The target is a bacterial DUF6036 domain-containing protein: MELHSIEEIAKVLNAEKIRYIVVGGLAVNAHGYQRFTNDIDLVISLEPDNIRRALYALISIGYNPSVPISPEDFAVAENRATWHEEKSMLVLKLWSDSHRRTPINVFIREPFDFDAEWEKVIYTAMGDVAKIPILSYNALIRMKEEAGREKDLLDISALRKLDPYRS

The starting design is a 78-residue minibinder: DTVEEIELLIFNALQFAKANGMSDEDAKRYVADVVRQIPEEIDDPDDPDVPILRAFTEEELLEYVENHPFWQEFLREQ

The predicted pose of the binder on its target:
């Protein structure tokens, strides 16, 4: 994952006023546990207009879905439900030849109450980008507890060791 | 590129240090500890420009951090 690519992604999403929250490994980094992570994990507001604007914005900087799913297909809630039920799909992965080391995962379902967590995001900089919305500490911990994989438990342990530094 | 991945971790560590009001001394030691803990699987022995940072002493790590361009940016922003 490269800082330059994160900057371009954040610039286009912010310019289009997309409602998105960074989760996963990059959110772990923002909360103080600096480990390598390969993907940018995004939860977006699943309102159809926000979906279309977000996905077309990412396409405009060279990203393409790993499967033949258009922004219009993604915007249909019944399609996302079918992909989850029939294909066990959790995210739509996007790839770019211009950003080969920075793939994007967009969640097809809300792993938390988006509107509630949107009000609690923390903001961090990524290179020259002034504000990137990051999932709150408590919601990140809960999301990893619910996932319960070995890597998620390691992330929780490492993040909690930094609790004395939290303001 | 492993160099760029290391630089991303240094950048993020300094953002965390700033957000939580770490002193310059504490921030430097925090970043040095981050660099020391870089996993072996991300080292690229075929890239001659990648430093073998986990072989550094604590003093060498602190000097590496002090000389990093992002450290000077952090000091300006404190």
């Amino acid at each position: 994952m490269e800082l330059h690519s994160i900057e371009e992604i954040a610039k286009v999403l912010n310019a289009e006023k997309i409602r998105y929250i960074v989760v996963g490994g990059l959110a772990v980094n923002a909360h103080g546990y600096q480990r390598f992570t390969n993907d940018i994990d995004l939860v977006i507001s699943l309102e159809p207009d926000n979906i279309r604007r977000a996905l077309y914005a990412l396409i405009s900087i060279g990203y393409n879905p790993s499967v033949p799913i258009s922004p219009e297909d993604f915007a249909v809630a019944e399609n996302r439900a079918t992909w989850h039920e029939e294909k066990s799909m959790l995210v739509l992965k996007l790839w770019s030849d211009s950003h080969r080391r920075t793939p994007i995962n967009v969640f097809i379902r809300e792993p938390f109450d988006f509107d509630a967590e949107w009000e609690k995001v923390i903001y961090t900089a990524m290179g020259d980008v002034a504000k990137i919305p990051i999932l709150s500490y408590n919601a990140l911990i809960r999301m990893k507890e619910e996932a319960g994989r070995e890597k998620d438990l390691l992330d929780i342990s490492a993040l909690r060791k930094l609790d004395p530094y939290r303001s | 590129d492993t160099v760029e991945e290391i630089e991303l971790l240094i950048f993020n560590a300094l953002q965390f240090a700033k957000a939580n009001g770490m002193s310059d001394e504490d921030a430097k030691r925090y970043v040095a500890d981050v660099v020391r803990q870089i996993p072996e699987e991300i080292d690229d022995p075929d890239d001659p420009d990648v430093p073998i940072l986990r072989a550094f002493t604590e003093e060498e790590l602190l000097e590496y951090v002090e000389n990093h361009p992002f450290w000077q940016e952090f000091l300006r922003e404190q």

The binder's first helix lies across the target, with L8 against target M1, L3 and I6 near one end and F16 against target H31, G32 and Y165 near the other. Its second helix follows the target loop from G32 to F36. All structures here are computed, and each effect comes from comparing predicted interfaces rather than from measurement. The best design at any point serves as the baseline.

What happens with F to M at position 11, I to V at 38 and I to M at 42? Binder F11 rests on target L3, A125, M126 and G127, and both isoleucines touch target F36. The mutant is predicted to bind worse. It has no reliable placement, so the loss could reflect the missing ring, altered packing around F36, or both.

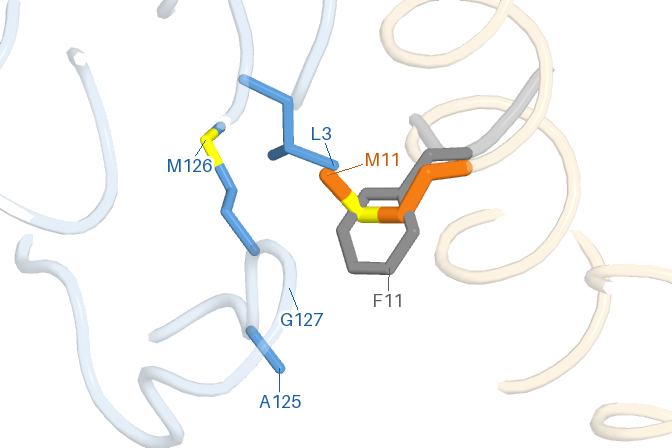
F to M at position 11 beside target L3, A125, M126 and G127, with the old side chain gray, the new one orange and target residues blue. Only one of the repeated predictions is pictured each time, with dashes for its possible hydrogen bonds; the text goes by what most predictions agree on, which may be fewer bonds.

How about L to T at position 9, where the leucine lies against target Q34, R35 and F36? Predicted affinity falls sharply, and the binder cannot be positioned with confidence. Threonine is short and branches close to the backbone, so it may suit both this spot and the helix poorly.

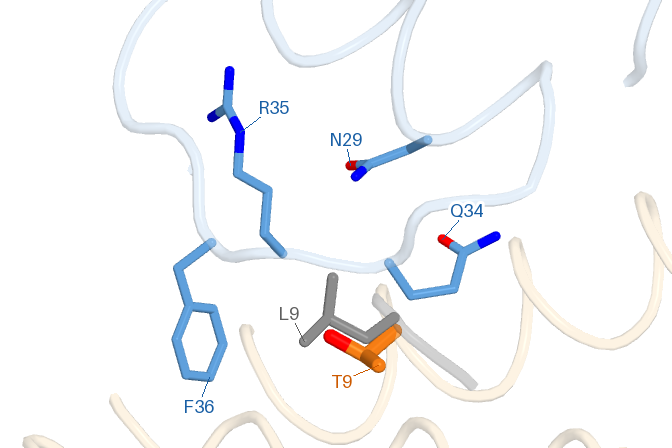
L to T at position 9, overlaid on the earlier pose, near target Q34, R35 and F36.

Suppose we combine F to S at position 11, A to L at 13 and V to H at 34? Binder F11 covers the patch around target M126, while A13 and V34 meet target Q34. The result is a large predicted loss, with no dependable pose. Serine may leave a gap, or the larger residues may crowd Q34.

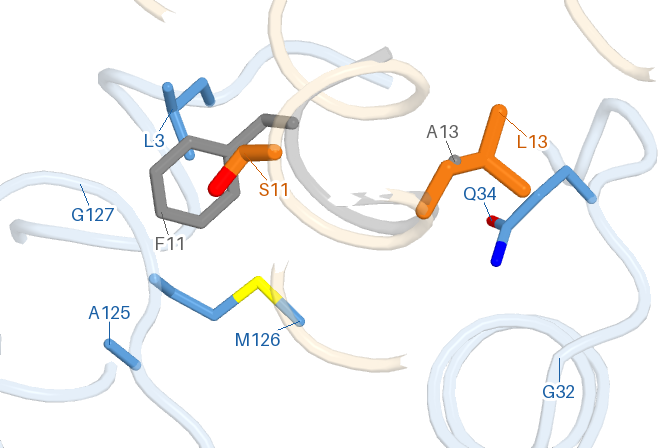
F to S at position 11 and A to L at 13, overlaid on the earlier pose, near target L3, Q34 and M126.

What if E to T at position 5 accompanies F to M at 11? Binder E5 touches target F36 and forms a salt bridge with target R101, and F11 sits by target M126. This pair is expected to reduce affinity greatly. The placement is uncertain, though losing a charge pair along with an aromatic ring is a plausible cause.

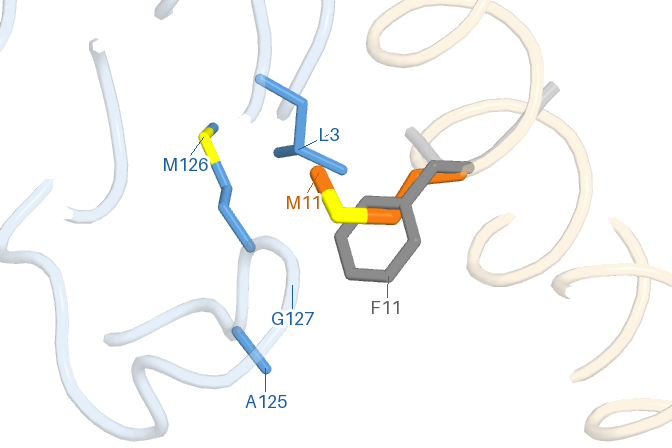
F to M at position 11 beside target L3, A125, M126 and G127.

What does N to I at position 12 do, given that the asparagine rests against target N29? Predicted affinity rises sharply, and this mutant becomes the baseline. I12 keeps N29 and also reaches target M126, while binder L9 shifts toward N29. A nonpolar side chain probably fills this space better than an amide that is costly to bury.

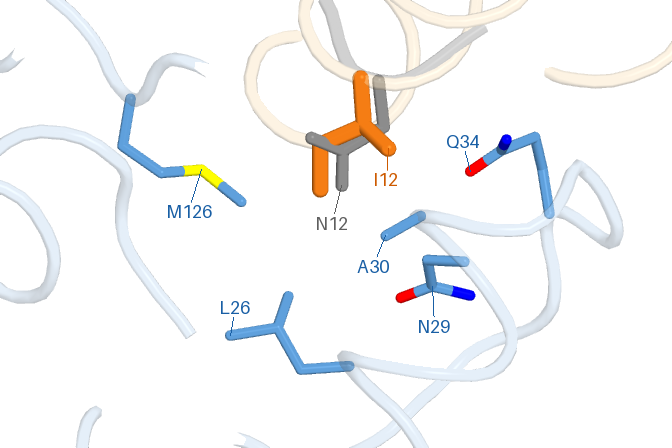
N to I at position 12 among target L26, N29, A30, Q34 and M126.

Where do A to Q at position 19, Y to T at 30 and E to R at 41 lead? Binder A19 grazes target S167, Y30 hydrogen-bonds to target Q34 and the G32 backbone, and E41 touches target R35 and F36, bonding to the latter's backbone. They bring a predicted loss. Q19 gains hydrogen bonds to target T124 and the Y123 backbone, but T30 only brushes Q34 and R41 has no lasting partner. The weakened hold on the loop may outweigh the new bonds.

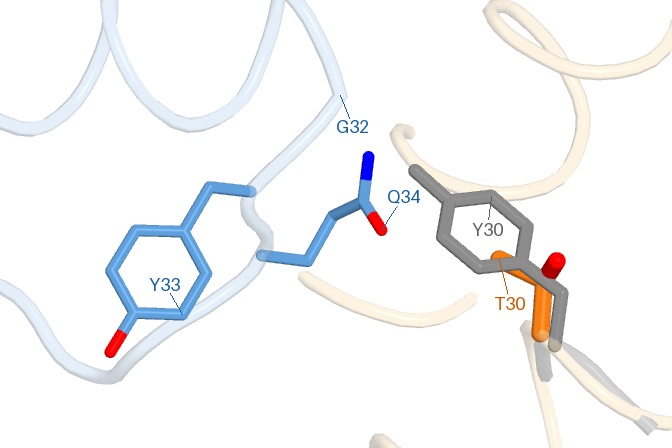
Y to T at position 30 beside target G32, Y33 and Q34.

And E to S at position 5, alone? In this baseline the glutamate touches target F36 and hydrogen-bonds to the target M1 backbone. The mutant is predicted to bind far worse. S5 still meets F36 but loses the bond, suggesting that glutamate's reach and charge matter here.

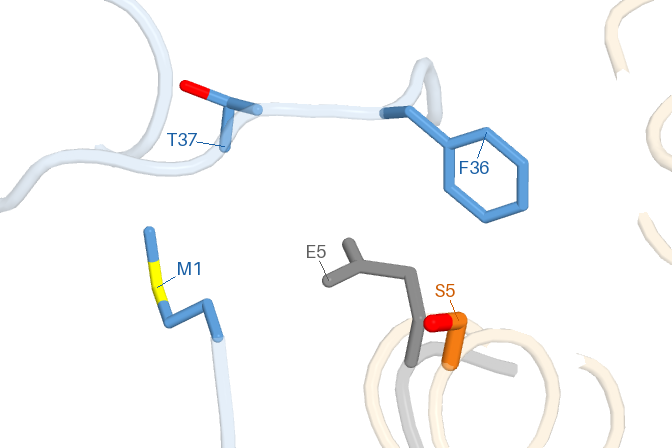
E to S at position 5 near target M1, F36 and T37.

What follows from A to R at position 19 with P to V at 39? The alanine just reaches target S167, and the proline now has no consistent contact. Together they are expected to enhance affinity, and both are carried forward. R19 hydrogen-bonds to the target A30 backbone and leans on target I122, while V39 stays off the interface. Arginine's reach is a likely contributor, but removing a proline from the helix could also help.

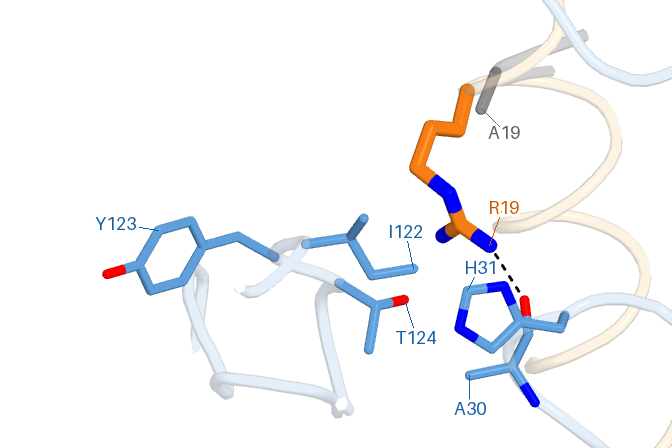
A to R at position 19 near target A30, H31, I122, Y123 and T124.

Does V to I at position 31 matter, where the valine has no regular contact with the target? Predicted affinity is about the same, so the baseline stays. I31 finds no partner either, which probably explains the indifference.

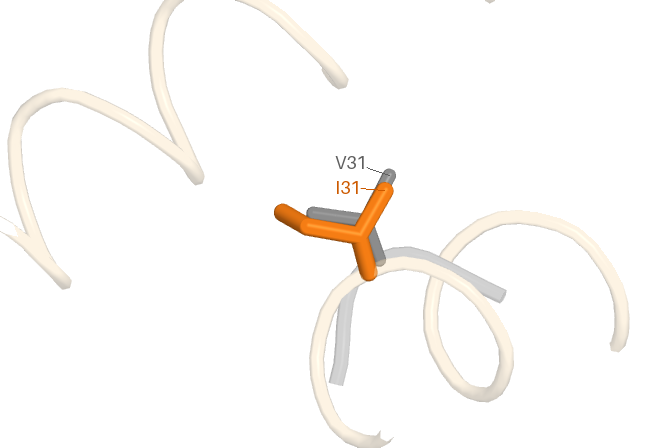
V to I at position 31, with no target residue close enough to draw.

What about E to Q at position 4 and L to Q at 9? Binder E4 sits near the like-charged target E2, and L9 touches target Q34, R35 and F36. Predicted affinity falls. Q4 settles against E2, and Q9 keeps Q34 and hydrogen-bonds to target N29, but leaves R35 and F36. Binder F16 also loses target Y165, and R19 loses target I122, so a shift of the helix may be responsible.

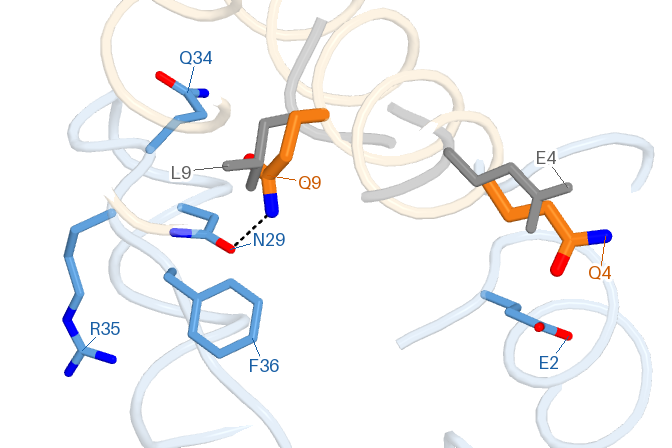
L to Q at position 9 and E to Q at 4 near target E2, N29, Q34 and F36.

How do T to D at position 2, F to Y at 11 and I to L at 38 fare? Binder T2 skims target F36, I38 rests on it, and F11 lies on target A125, M126 and G127. This is a predicted gain, and all three enter the baseline. Y11 keeps A125 and M126 and hydrogen-bonds to the G127 backbone, L38 retains F36, and D2 makes no persistent contact. A ring that also offers a hydroxyl plausibly suits this patch, though its share cannot be separated.

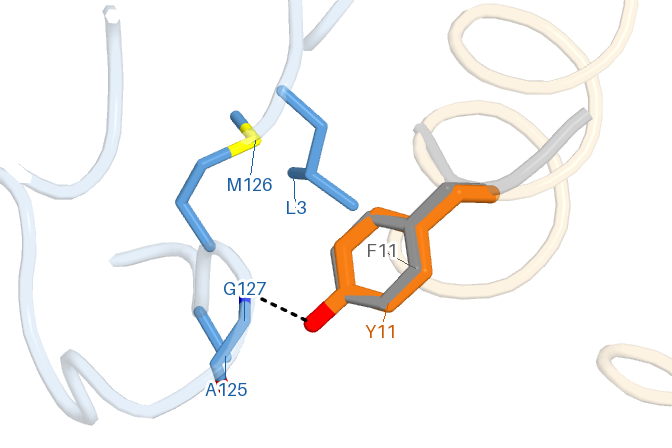
F to Y at position 11 beside target L3, A125, M126 and G127.

What comes of Y to N at position 11 with F to L at 16? The tyrosine holds target A125, M126 and G127, and the phenylalanine spans target H31, G32 and Y165. The pair is expected to reduce affinity considerably. N11 still bonds to the G127 backbone but trades A125 and M126 for target L3, and L16 keeps only G32. The hydrogen bond apparently cannot make up for the lost aromatic surfaces.

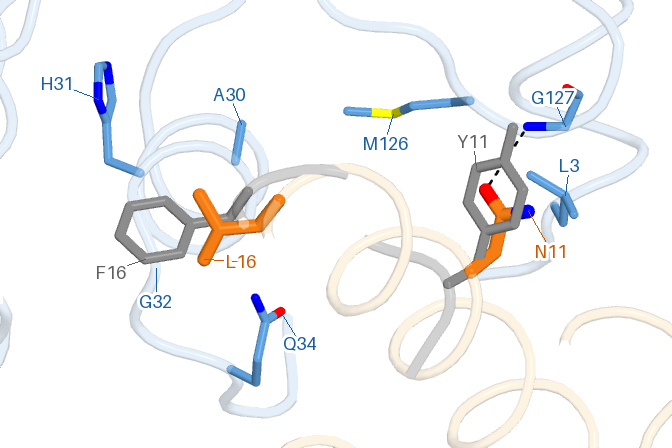
F to L at position 16 and Y to N at 11 near target L3, H31, G32, M126 and G127.

What if we take E to R at position 4, R to V at 19 and Y to E at 30? Binder E4 now pairs with target R101 while lying near target E2, R19 engages target A30 and I122, and Y30 bonds to target G32 and Q34. The mutant is predicted to bind worse. R4 pairs with E2 but faces R101, exchanging one repulsion for another. V19 and E30 both lose hold of the target, which seems the likelier cost.

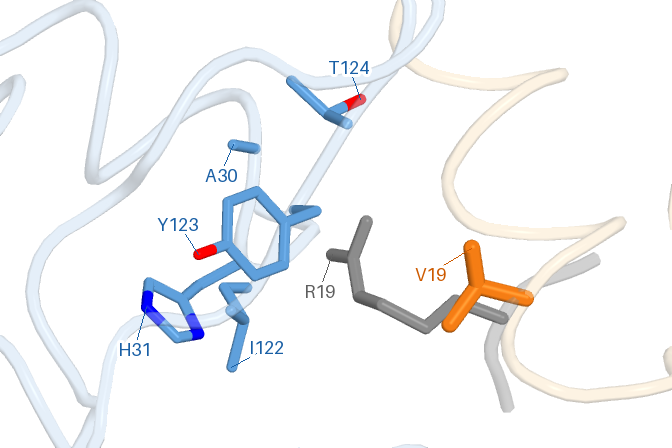
R to V at position 19 near target A30, H31, I122, Y123 and T124.

How about D to S at position 1, L to N at 9 and M to L at 22? Binder D1 has a backbone hydrogen bond with target R101, L9 touches target N29, Q34 and F36, and M22 meets target Y165. Predicted affinity hardly moves, and the baseline stands. S1 only grazes R101, N9 keeps just Q34, and L22 retains Y165. The contacts do not explain why these losses are tolerated.

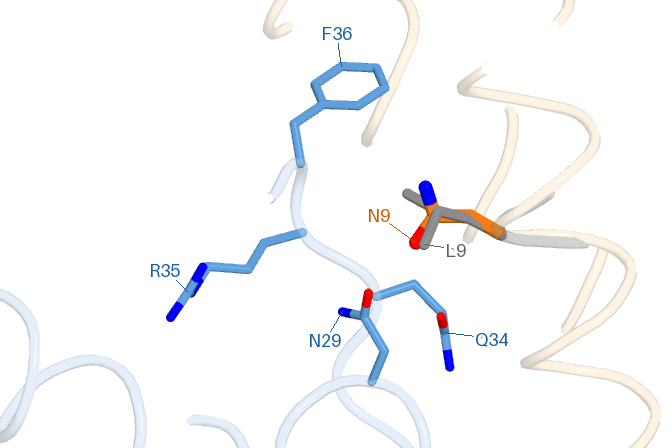
L to N at position 9 near target N29, Q34, R35 and F36.

What results from E to R at position 5, F to L at 16 and Y to H at 30? Binder E5 meets target F36 and R101, F16 covers target H31, G32 and Y165, and Y30 bonds to target G32 and Q34. A large predicted loss follows. R5 keeps F36 without the salt bridge, L16 makes only glancing contact, H30 disengages, and binder N20 loses target Y165 and S167. Several anchors seem to weaken at once.

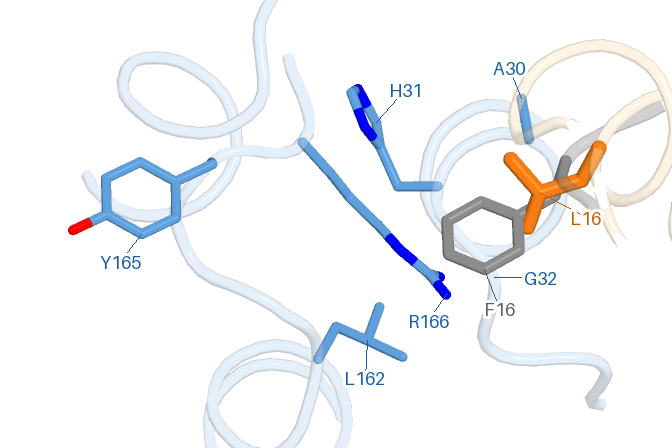
F to L at position 16 near target A30, H31, G32 and Y165.

The best design overall carries T to D at position 2, F to Y at 11, N to I at 12, A to R at 19, I to L at 38 and P to V at 39. It has a confidently modelled interface and is predicted to bind far better than the start.

Its sequence is: DDVEEIELLIYIALQFAKRNGMSDEDAKRYVADVVRQLVEEIDDPDDPDVPILRAFTEEELLEYVENHPFWQEFLREQ

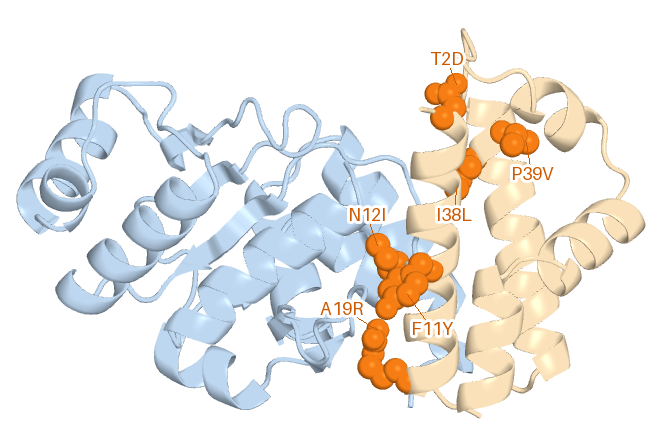
The final complex, with the target pale blue, the binder pale orange and side chains that differ from the start as orange spheres.

For this target, the predictions most clearly favor a nonpolar isoleucine at binder position 12, against target N29 and M126, and glutamate at 5, near target M1, F36 and R101. Evidence from combined replacements also favors aromatic rings: tyrosine at 11 by target M126 and G127, phenylalanine at 16 by target H31 and Y165, and tyrosine at 30 bonding to target G32 and Q34. With the same caveat, they favor a long arginine at 19, reaching target A30 and I122.

The predictions argue against shortening or reversing the charge of E5, giving up those rings, or placing threonine at 9. Leucine is a sound choice at 9, although asparagine is tolerated in one combination. Above all, they favor keeping close packing along the first helix, since an added hydrogen bond or salt bridge does not rescue the mutants that lose other contacts.